Side-chain choices in a minibinder against holo-ACP synthase

The target is holo-ACP synthase from Neisseriaceae, or possibly one domain of it: MIYGIGTDLVRIDRIAKMCKSYGGNAVAKKILSRVEALEWPSATNPVTFLAKRFAAKEAFAKAVHTGLRSPVTLRHIGIGHNALGRPEFILEKPLAQWIEEKNIGSIHLSLSDEDNHIIAFVVAEYAK

The starting design is a minibinder of 83 residues: DDDDDDDDDDDKKILRWIKKLFIGFLSDGKPDDKGKEELLRRLRKAIKLIKNEDLRFMVKFFIFYVSDGDYDEAERMIERMLQ

Predicted structure:
Amino acid sequence: MIYGIGTDLVRIDRIAKMCKSYGGNAVAKKILSRVEALEWPSATNPVTFLAKRFAAKEAFAKAVHTGLRSPVTLRHIGIGHNALGRPEFILEKPLAQWIEEKNIGSIHLSLSDEDNHIIAFVVAEYAK
Amino acid sequence: DDDDDDDDDDDKKILRWIKKLFIGFLSDGKPDDKGKEELLRRLRKAIKLIKNEDLRFMVKFFIFYVSDGDYDEAERMIERMLQ
């Protein structure tokens, strides 16, 4: 049973403008979780790396019906990849506990990009 | 021409109000949790009034810095948006 659905569309050039204005590392510190911060220095396309994660986290926040409000924050929502290279959420403890308390189960992520845009699509299920 | 100037003027009025709220919050001494949550509630309402999409995106980051308690960076951001 679906708990919620969230989508977000992000222009990559807006992330680029933010990085130019405030420094890429500073923007990364505000967007990225701990697990993503480990991957950040190795990112081949840093602006797209940030844009994808920002879009995914906004979509996550919509899917759980809160927007980006504590404990649903950019830092608590991590994105990693499974053995098949597919994106998956890796949640910090405060958010994982909150998710369990809300009776939310699996949370699915799909990302697509074209030219200057990233779209993220998130489906949250009830726990069984 | 004048329509574009009116929209920019409206957004700048909202930004000046956001800055006033934030500076007032900082001027009351060390912010407590209640004061911060009230500021954030007002900021989340104010962002909906901003018409320019790029500016609204920048205000989203300002709100995140305030939420994290990174007030020095938040202040630099709001000043930059008003330039």
């Amino acid at each position: 049973m679906i708990y919620g659905i969230g989508t977000d569309l992000v222009r990559i050039d807006r992330i680029a403008k933010m990085c130019k204005s405030y420094g890429g590392n500073a923007v990364a510190k505000k967007i990225l979780s701990r697990v993503e911060a480990l991957e950040w220095p190795s990112a081949t396309n840093p602006v797209t790396f940030l844009a994808k994660r920002f879009a995914a986290k906004e979509a996550f926040a919509k899917a759980v019906h809160t927007g980006l409000r504590s404990p649903v924050t950019l830092r608590h929502i991590g994105i990693g990849h499974n053995a098949l290279g597919r994106p998956e959420f890796i949640l910090e403890k405060p958010l994982a506990q909150w998710i369990e308390e809300k009776n939310i189960g699996s949370i699915h992520l799909s990302l697509s990009d074209e030219d200057n845009h990233i779209i993220a699509f998130v489906v949250a299920e009830y726990a069984k | 021409d004048d329509d574009d100037d009116d929209d920019d003027d409206d957004d700048k009025k909202i930004l000046r109000w956001i800055k006033k709220l934030f500076i007032g919050f900082l001027s009351d001494g060390k912010p407590d949790d209640k004061g911060k949550e009230e500021l954030l509630r007002r900021l989340r309402k104010a962002i909906k009034l901003i018409k320019n999409e790029d500016l609204r995106f920048m205000v989203k980051f300002f709100i995140f810095y305030v939420s994290d308690g990174d007030y020095d960076e938040a202040e630099r951001m709001i000043e930059r948006m008003l330039q």

The site on the target is mostly helical. Its helices supply the hydrophobic side chains of Ile15, Met18, Ala26, Ile31, Phe54 and Leu74, the polar Ser21 and Tyr22, the basic Arg14, Lys17, Lys30 and Arg75, and the acidic Glu58. A strand adds Arg11, and loops add Leu68, Arg69 and Thr73.

All structures and binding outcomes here come from a computational model, and none is measured in an experiment. Each candidate is made from the best design so far, called the parent, and is compared with it. The first parent is the starting design, which the model cannot place on the target with confidence.

Under Phe64→Tyr, in helix 3 of the binder, predicted affinity for the target goes up. The complex now has a defined pose, in which Tyr64 rests against the target's Phe54, Leu68 and Leu74 and forms a hydrogen bond to its Glu58. Tyrosine keeps the aromatic ring that suits hydrophobic neighbors and adds a hydroxyl that can donate to a carboxylate. That directional bond plausibly helps to settle the binder, although there is no reliable earlier pose for comparison. This candidate becomes the parent.

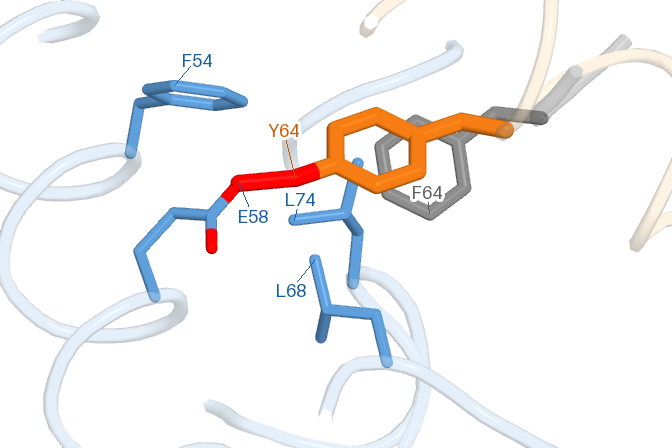
Phe64→Tyr is shown with the old side chain in gray, the new one in orange, and the target's Phe54, Glu58, Leu68 and Leu74 in blue. Each close-up shows one of several predicted models, with close polar atoms joined by dashes; only those that persist from model to model count as bonds in the text.

With Asp54→Tyr, also in helix 3, the modelled association with the target seems to deteriorate. In the parent, the binder's Asp54 forms salt bridges with the target's Arg11, Arg14 and Lys17. With tyrosine there, the model no longer finds a convincing arrangement. The likely reason is that a neutral ring cannot replace a negative charge facing a basic cluster. The change is dropped.

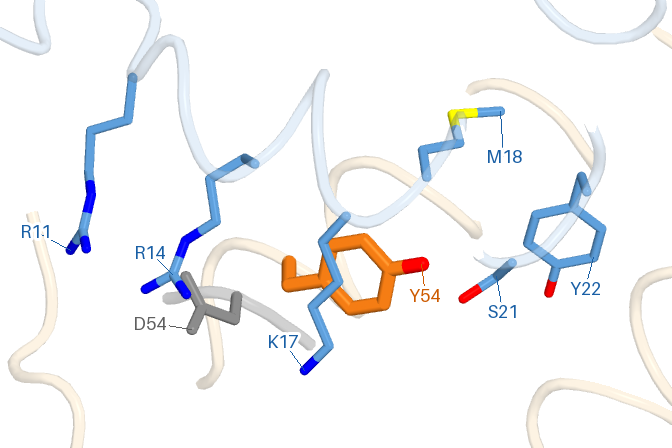
Asp54→Tyr is shown with the target's Arg11, Arg14, Lys17, Met18, Ser21 and Tyr22.

By the model's reckoning, the Asp54→Trp variant is a weaker binder than the parent. It too removes the carboxylate that pairs with the target's Arg11, Arg14 and Lys17, and its pose is likewise uncertain. Aromatic rings can interact favorably with arginine and lysine, but neither ring appears to compensate here. Because both replacements are large as well as neutral, added bulk may share the blame with lost charge. The binder keeps Asp54.

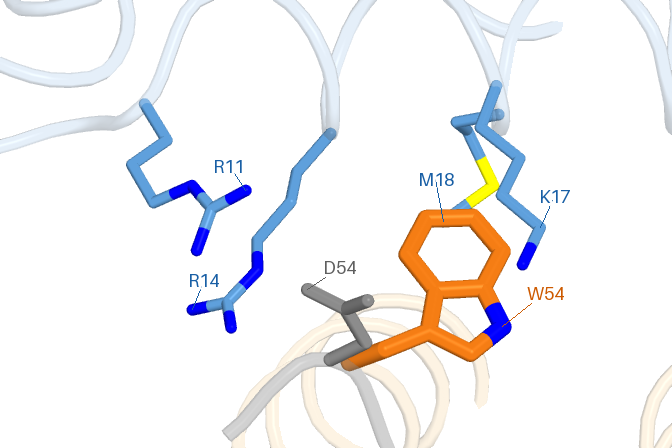
Asp54→Trp appears beside the target's Arg11, Arg14, Lys17 and Met18.

The variant Phe61→Met, further along helix 3, gives roughly equal predicted affinity. The binder's Phe61 lies against the target's Met18, Ile31 and Phe54, and methionine retains the contacts with Met18 and Phe54 while giving up Ile31. A long, flexible, nonpolar side chain can apparently cover enough of the same surface. With no clear gain, the parent stays as it is.

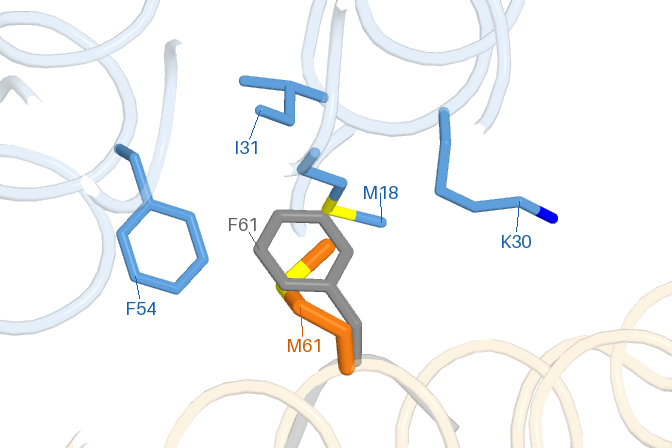
Phe61→Met is drawn among the target's Met18, Lys30, Ile31 and Phe54.

Under Phe61→Leu/Tyr65→Thr, both in helix 3, computed affinity goes down. The parent uses Phe61 to cover the target's Met18, Ile31 and Phe54, and Tyr65 to lean on the target's Lys30. This candidate cannot be placed reliably at all. Both changes trade a ring for a smaller, branched side chain, so lost packing is a reasonable guess, but this comparison cannot divide the cost between them. Neither is kept.

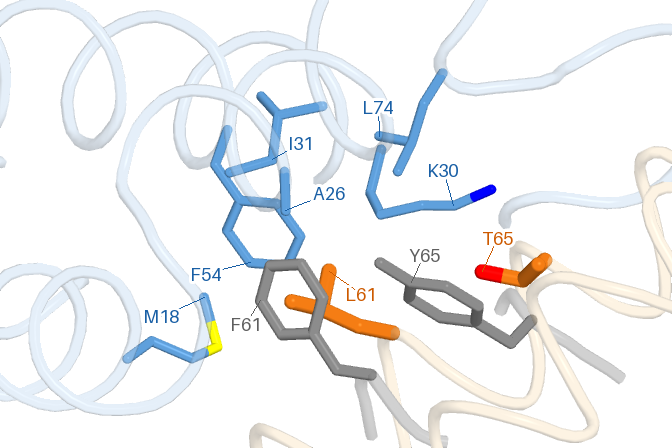
Phe61→Leu/Tyr65→Thr is shown with the target's Met18, Ala26, Lys30, Ile31, Phe54 and Leu74.

With Lys60→Thr, in helix 3, the predicted association seems to weaken. The binder's Lys60 lies against the target's Phe54 and forms a salt bridge with its Glu58. Lysine suits such a spot because it has a hydrocarbon stem and a charged tip. Threonine has neither the reach nor the charge, and it is less favorable in a helix, which may be why no dependable pose emerges. Lys60 stays.

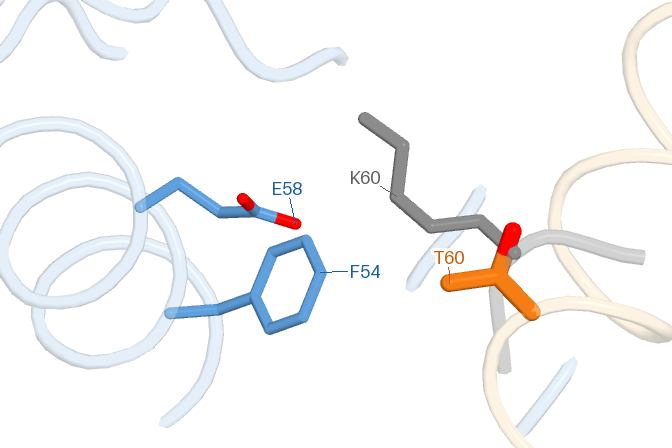
Lys60→Thr appears next to the target's Phe54 and Glu58.

By the model's reckoning, the Glu53→Gly/Arg80→Lys variant is a stronger binder than the parent. Binder position 53, in helix 3, only grazes the target's Arg14 before and after. In helix 4, Arg80 contacts the target's Tyr22 and donates a hydrogen bond to the backbone of its Ser21, whereas Lys80 shows just the Tyr22 contact in this structure. These contacts do not explain the gain, and neither change can be credited alone. Both pass into the new parent.

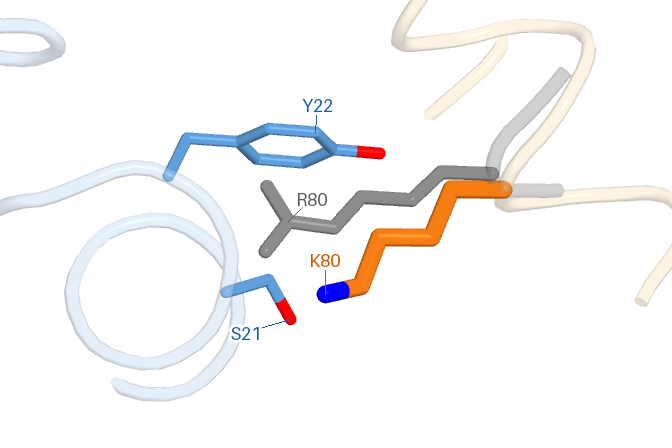
Arg80→Lys is drawn with the target's Ser21 and Tyr22.

The variant Lys60→Gly brings a large loss in predicted affinity. Glycine removes the whole side chain that meets the target's Phe54 and Glu58, and the model loses track of where the binder sits. As with threonine, the missing packing and salt bridge are the probable cause, and glycine's flexibility may also loosen helix 3. The parent is retained.

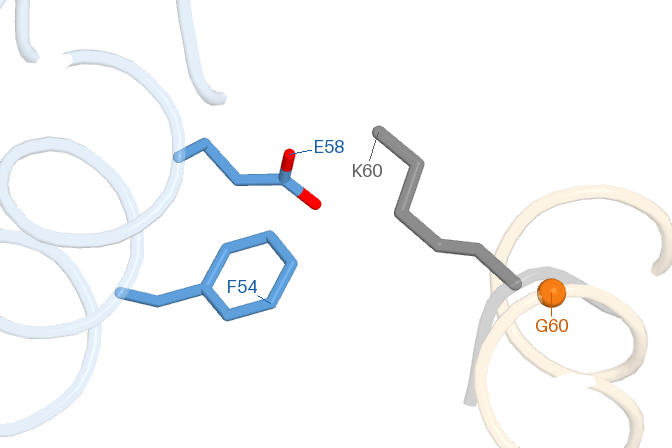
Lys60→Gly is shown beside the target's Phe54 and Glu58.

Under Tyr64→Phe, which restores the starting residue, predicted affinity holds about steady. In this parent's structure, Tyr64 touches the target's Lys30, Thr73 and Leu74, and its hydrogen bond goes to the backbone of Leu74 instead of to Glu58. Phenylalanine settles against the target's Lys30, Phe54, Leu68 and Leu74. One reading is that this hydrophobic packing makes up for the lost bond to the backbone. Since nothing is gained, the binder keeps Tyr64.

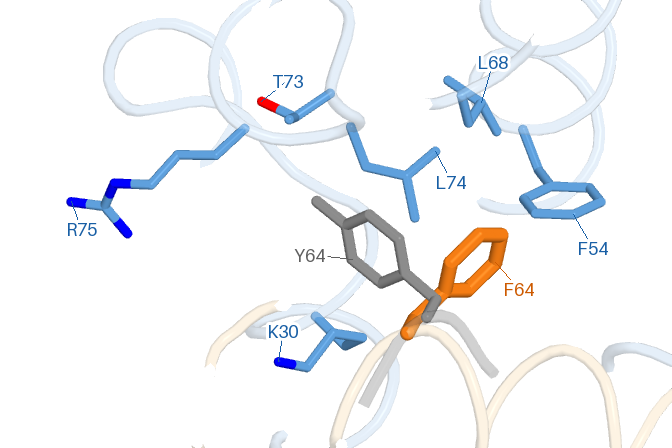
Tyr64→Phe appears among the target's Lys30, Phe54, Leu68, Thr73, Leu74 and Arg75.

With Arg44→Phe, in helix 2, the modelled association seems to improve. The binder's Arg44 lies against the target's Arg69, which puts positive charges close together. Phe44 makes no lasting contact with the target, so the benefit probably comes from relieving that repulsion. It appears even though the binder's Lys60 loses its packing against the target's Phe54 in this structure. A change can evidently help without adding a contact, and this one is carried forward.

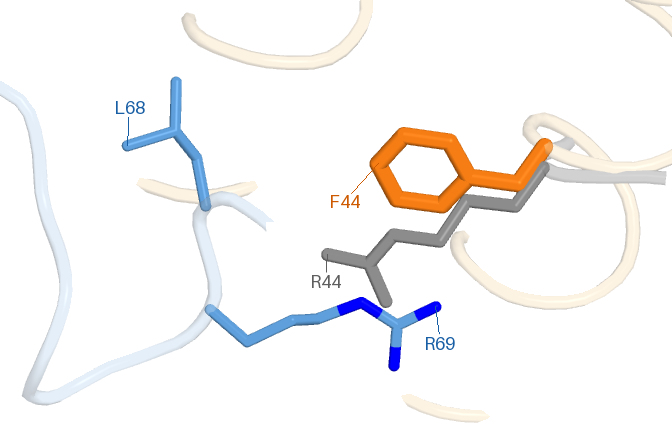
Arg44→Phe is shown with the target's Leu68 and Arg69.

The model rates the Phe61→Leu variant a far weaker binder than the parent. Here the binder's Phe61 spans the target's Met18, Lys30, Ile31 and Phe54, while leucine reaches only Met18. Leucine is thus costly even with the binder's Tyr65 intact. Set beside the tolerated methionine, this suggests that hydrophobicity is not enough, and that the side chain needs the length and shape to reach the target's Phe54 as well. The change is discarded.

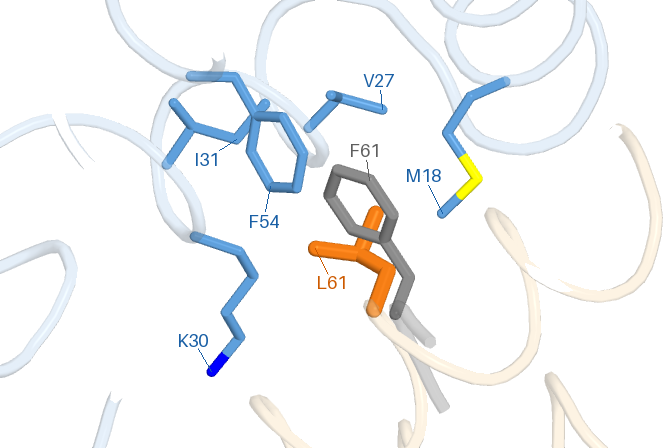
Phe61→Leu is drawn among the target's Met18, Val27, Lys30, Ile31 and Phe54.

For the variant Phe61→Tyr, the prediction is a large loss of affinity. The parent's fit against the target's Met18, Lys30, Ile31 and Phe54 gives way to a complex with no trustworthy pose. Tyrosine has the necessary reach, but its hydroxyl may crowd this largely nonpolar patch or be buried without a partner. The same substitution that helps at binder position 64 therefore hurts about one helical turn away, and Phe61 remains.

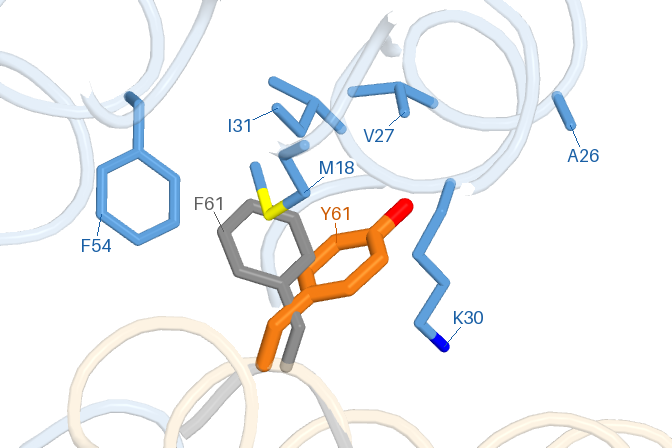
Phe61→Tyr appears with the target's Met18, Ala26, Val27, Lys30, Ile31 and Phe54.

Under Phe57→Trp, in helix 3, computed affinity goes down sharply. Both rings contact the target's Arg14, Ile15, Met18 and Phe54, and the binder's Met58 even gains a contact with the target's Tyr22. The contacts alone do not account for the loss. Perhaps the larger indole fits awkwardly in the same space, since touching the same neighbors does not guarantee an equally good fit. The parent keeps Phe57.

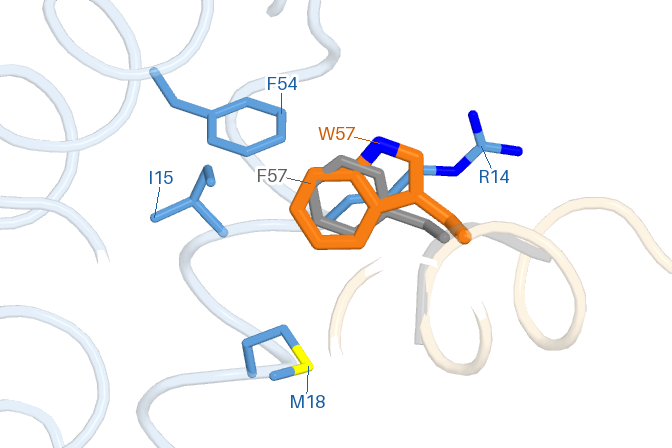
Phe57→Trp is shown against the target's Arg14, Ile15, Met18 and Phe54.

With Asp70→Glu, in the loop after helix 3, the predicted association seems to strengthen. Either acid forms a salt bridge with the target's Lys30, so there is no new partner to explain the result. Glutamate is longer by one methylene group, which may let the charges meet with better geometry or less strain in the loop. This candidate becomes the parent.

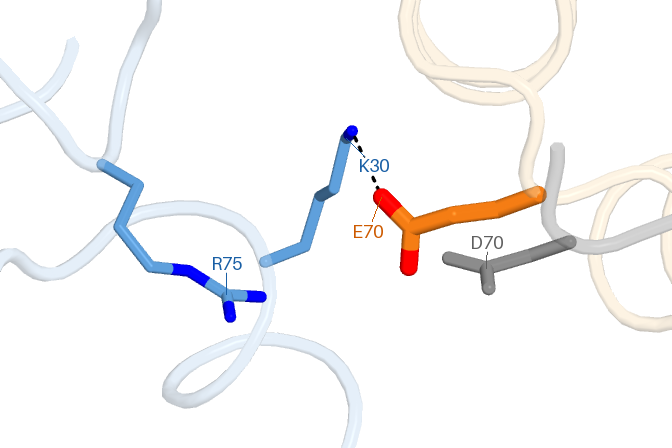
Asp70→Glu is drawn with the target's Lys30 and Arg75.

By the model's reckoning, the Arg76→Tyr variant is about as good a binder as the parent. Arg76, in the binder's helix 4, has no consistent contact with the target, while the tyrosine rests against the target's Tyr22. The new aromatic contact apparently adds little, or is offset by a cost that the contacts do not reveal. The change is not adopted.

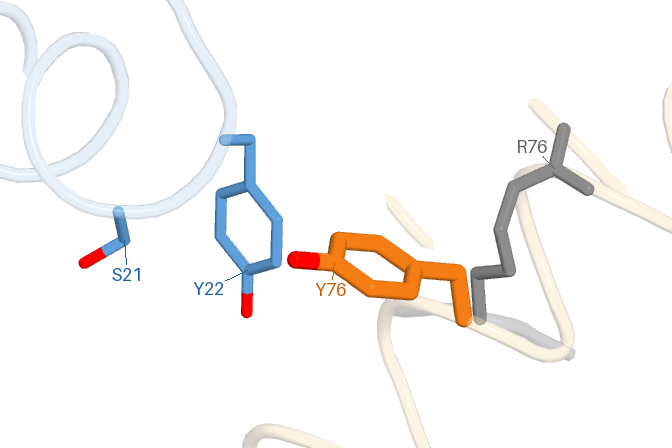
Arg76→Tyr appears beside the target's Ser21 and Tyr22.

The variant Asp6→Lys leaves predicted affinity about level. Position 6 lies in the acidic loop at the binder's amino terminus, and neither side chain engages the target in a sustained way. Even a reversal of charge seems to matter little at this distance from the interface, and the parent is unchanged.

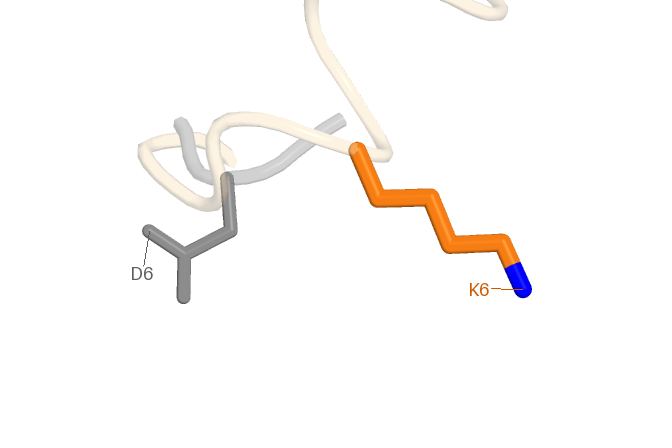
Asp6→Lys is shown with the old binder laid onto the new pose, and no target residue is near enough to be drawn.

Under Tyr64→Phe, now made in a parent carrying Phe44 and Glu70, predicted affinity falls steeply. In this parent, Tyr64 packs against the target's Phe54, Glu58 and Leu68, forms a hydrogen bond to that Glu58, and makes a backbone hydrogen bond to the target's Lys30. Phenylalanine contacts the target's Lys30, Phe54, Leu68 and Leu74 but makes neither bond. Elsewhere, the binder's Asp54 loses its packing against the target's Lys17, the binder's Met58 and Met77 come away from the target's Met18, and the binder's Phe44 picks up the target's Arg69. The earlier reversion is neutral in a parent whose tyrosine bonds to the target's backbone, so the hydroxyl seems to matter when it engages Glu58, perhaps by holding the wider interface in register. Tyr64 is kept.

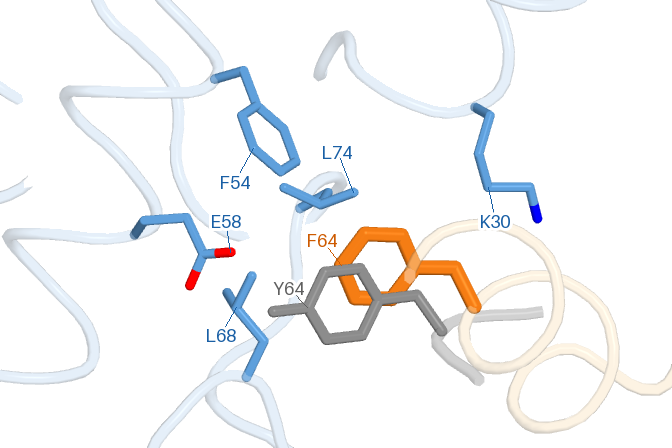
Tyr64→Phe is drawn among the target's Lys30, Phe54, Glu58, Leu68 and Leu74.

The best design overall carries Arg44→Phe/Glu53→Gly/Phe64→Tyr/Asp70→Glu/Arg80→Lys. It is predicted to bind far better than the starting design, and the model is confident of its interface.

Its sequence is: DDDDDDDDDDDKKILRWIKKLFIGFLSDGKPDDKGKEELLRRLFKAIKLIKNGDLRFMVKFFIYYVSDGEYDEAERMIEKMLQ

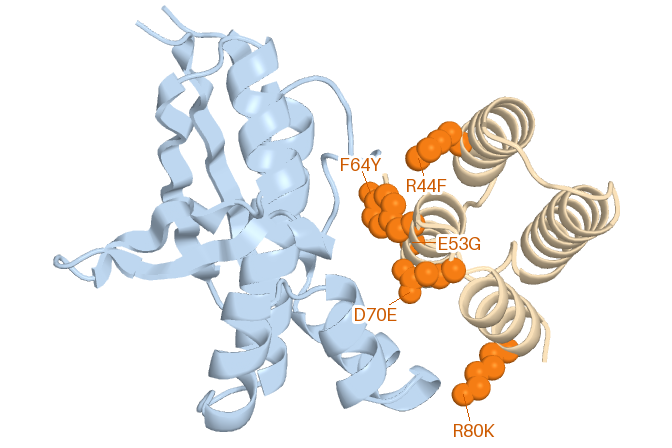
The whole final complex is shown with the target in pale blue, the binder in pale orange, and the side chains that differ from the start as orange spheres.

Against this target, the predictions favor a binder whose helix 3 lays closely fitted side chains across the target's Met18 and Phe54. Binder position 57 prefers phenylalanine to the bulkier tryptophan. Position 61 favors a nonpolar side chain with enough reach, either phenylalanine or, in the one parent tested, methionine. Position 64 favors tyrosine with its hydroxyl directed at the target's Glu58, and position 60 favors a lysine that pairs with the same acid while lying against the target's Phe54. The binder's Met58 and Met77 extend the packing around the target's Met18, and its Tyr65 and Lys80 meet the target's Lys30 and Tyr22 respectively, although none of these is tested alone.

Around that core, the predictions favor acids opposite the target's basic residues. The binder's Asp54 faces the target's Arg14 and Lys17, and binder position 70 does better with glutamate than with aspartate opposite the target's Lys30. The binder's Asp68 and Glu37, which are never varied, follow the same pattern by pairing with the target's Lys30 and Arg69 respectively. The choices to avoid in the binder, as far as the model can tell, are a positive charge beside the target's Arg69, a large neutral ring at 54, tryptophan at 57, a short uncharged residue at 60, leucine or tyrosine at 61, and loss of the hydroxyl at 64 when it bonds to the target's Glu58.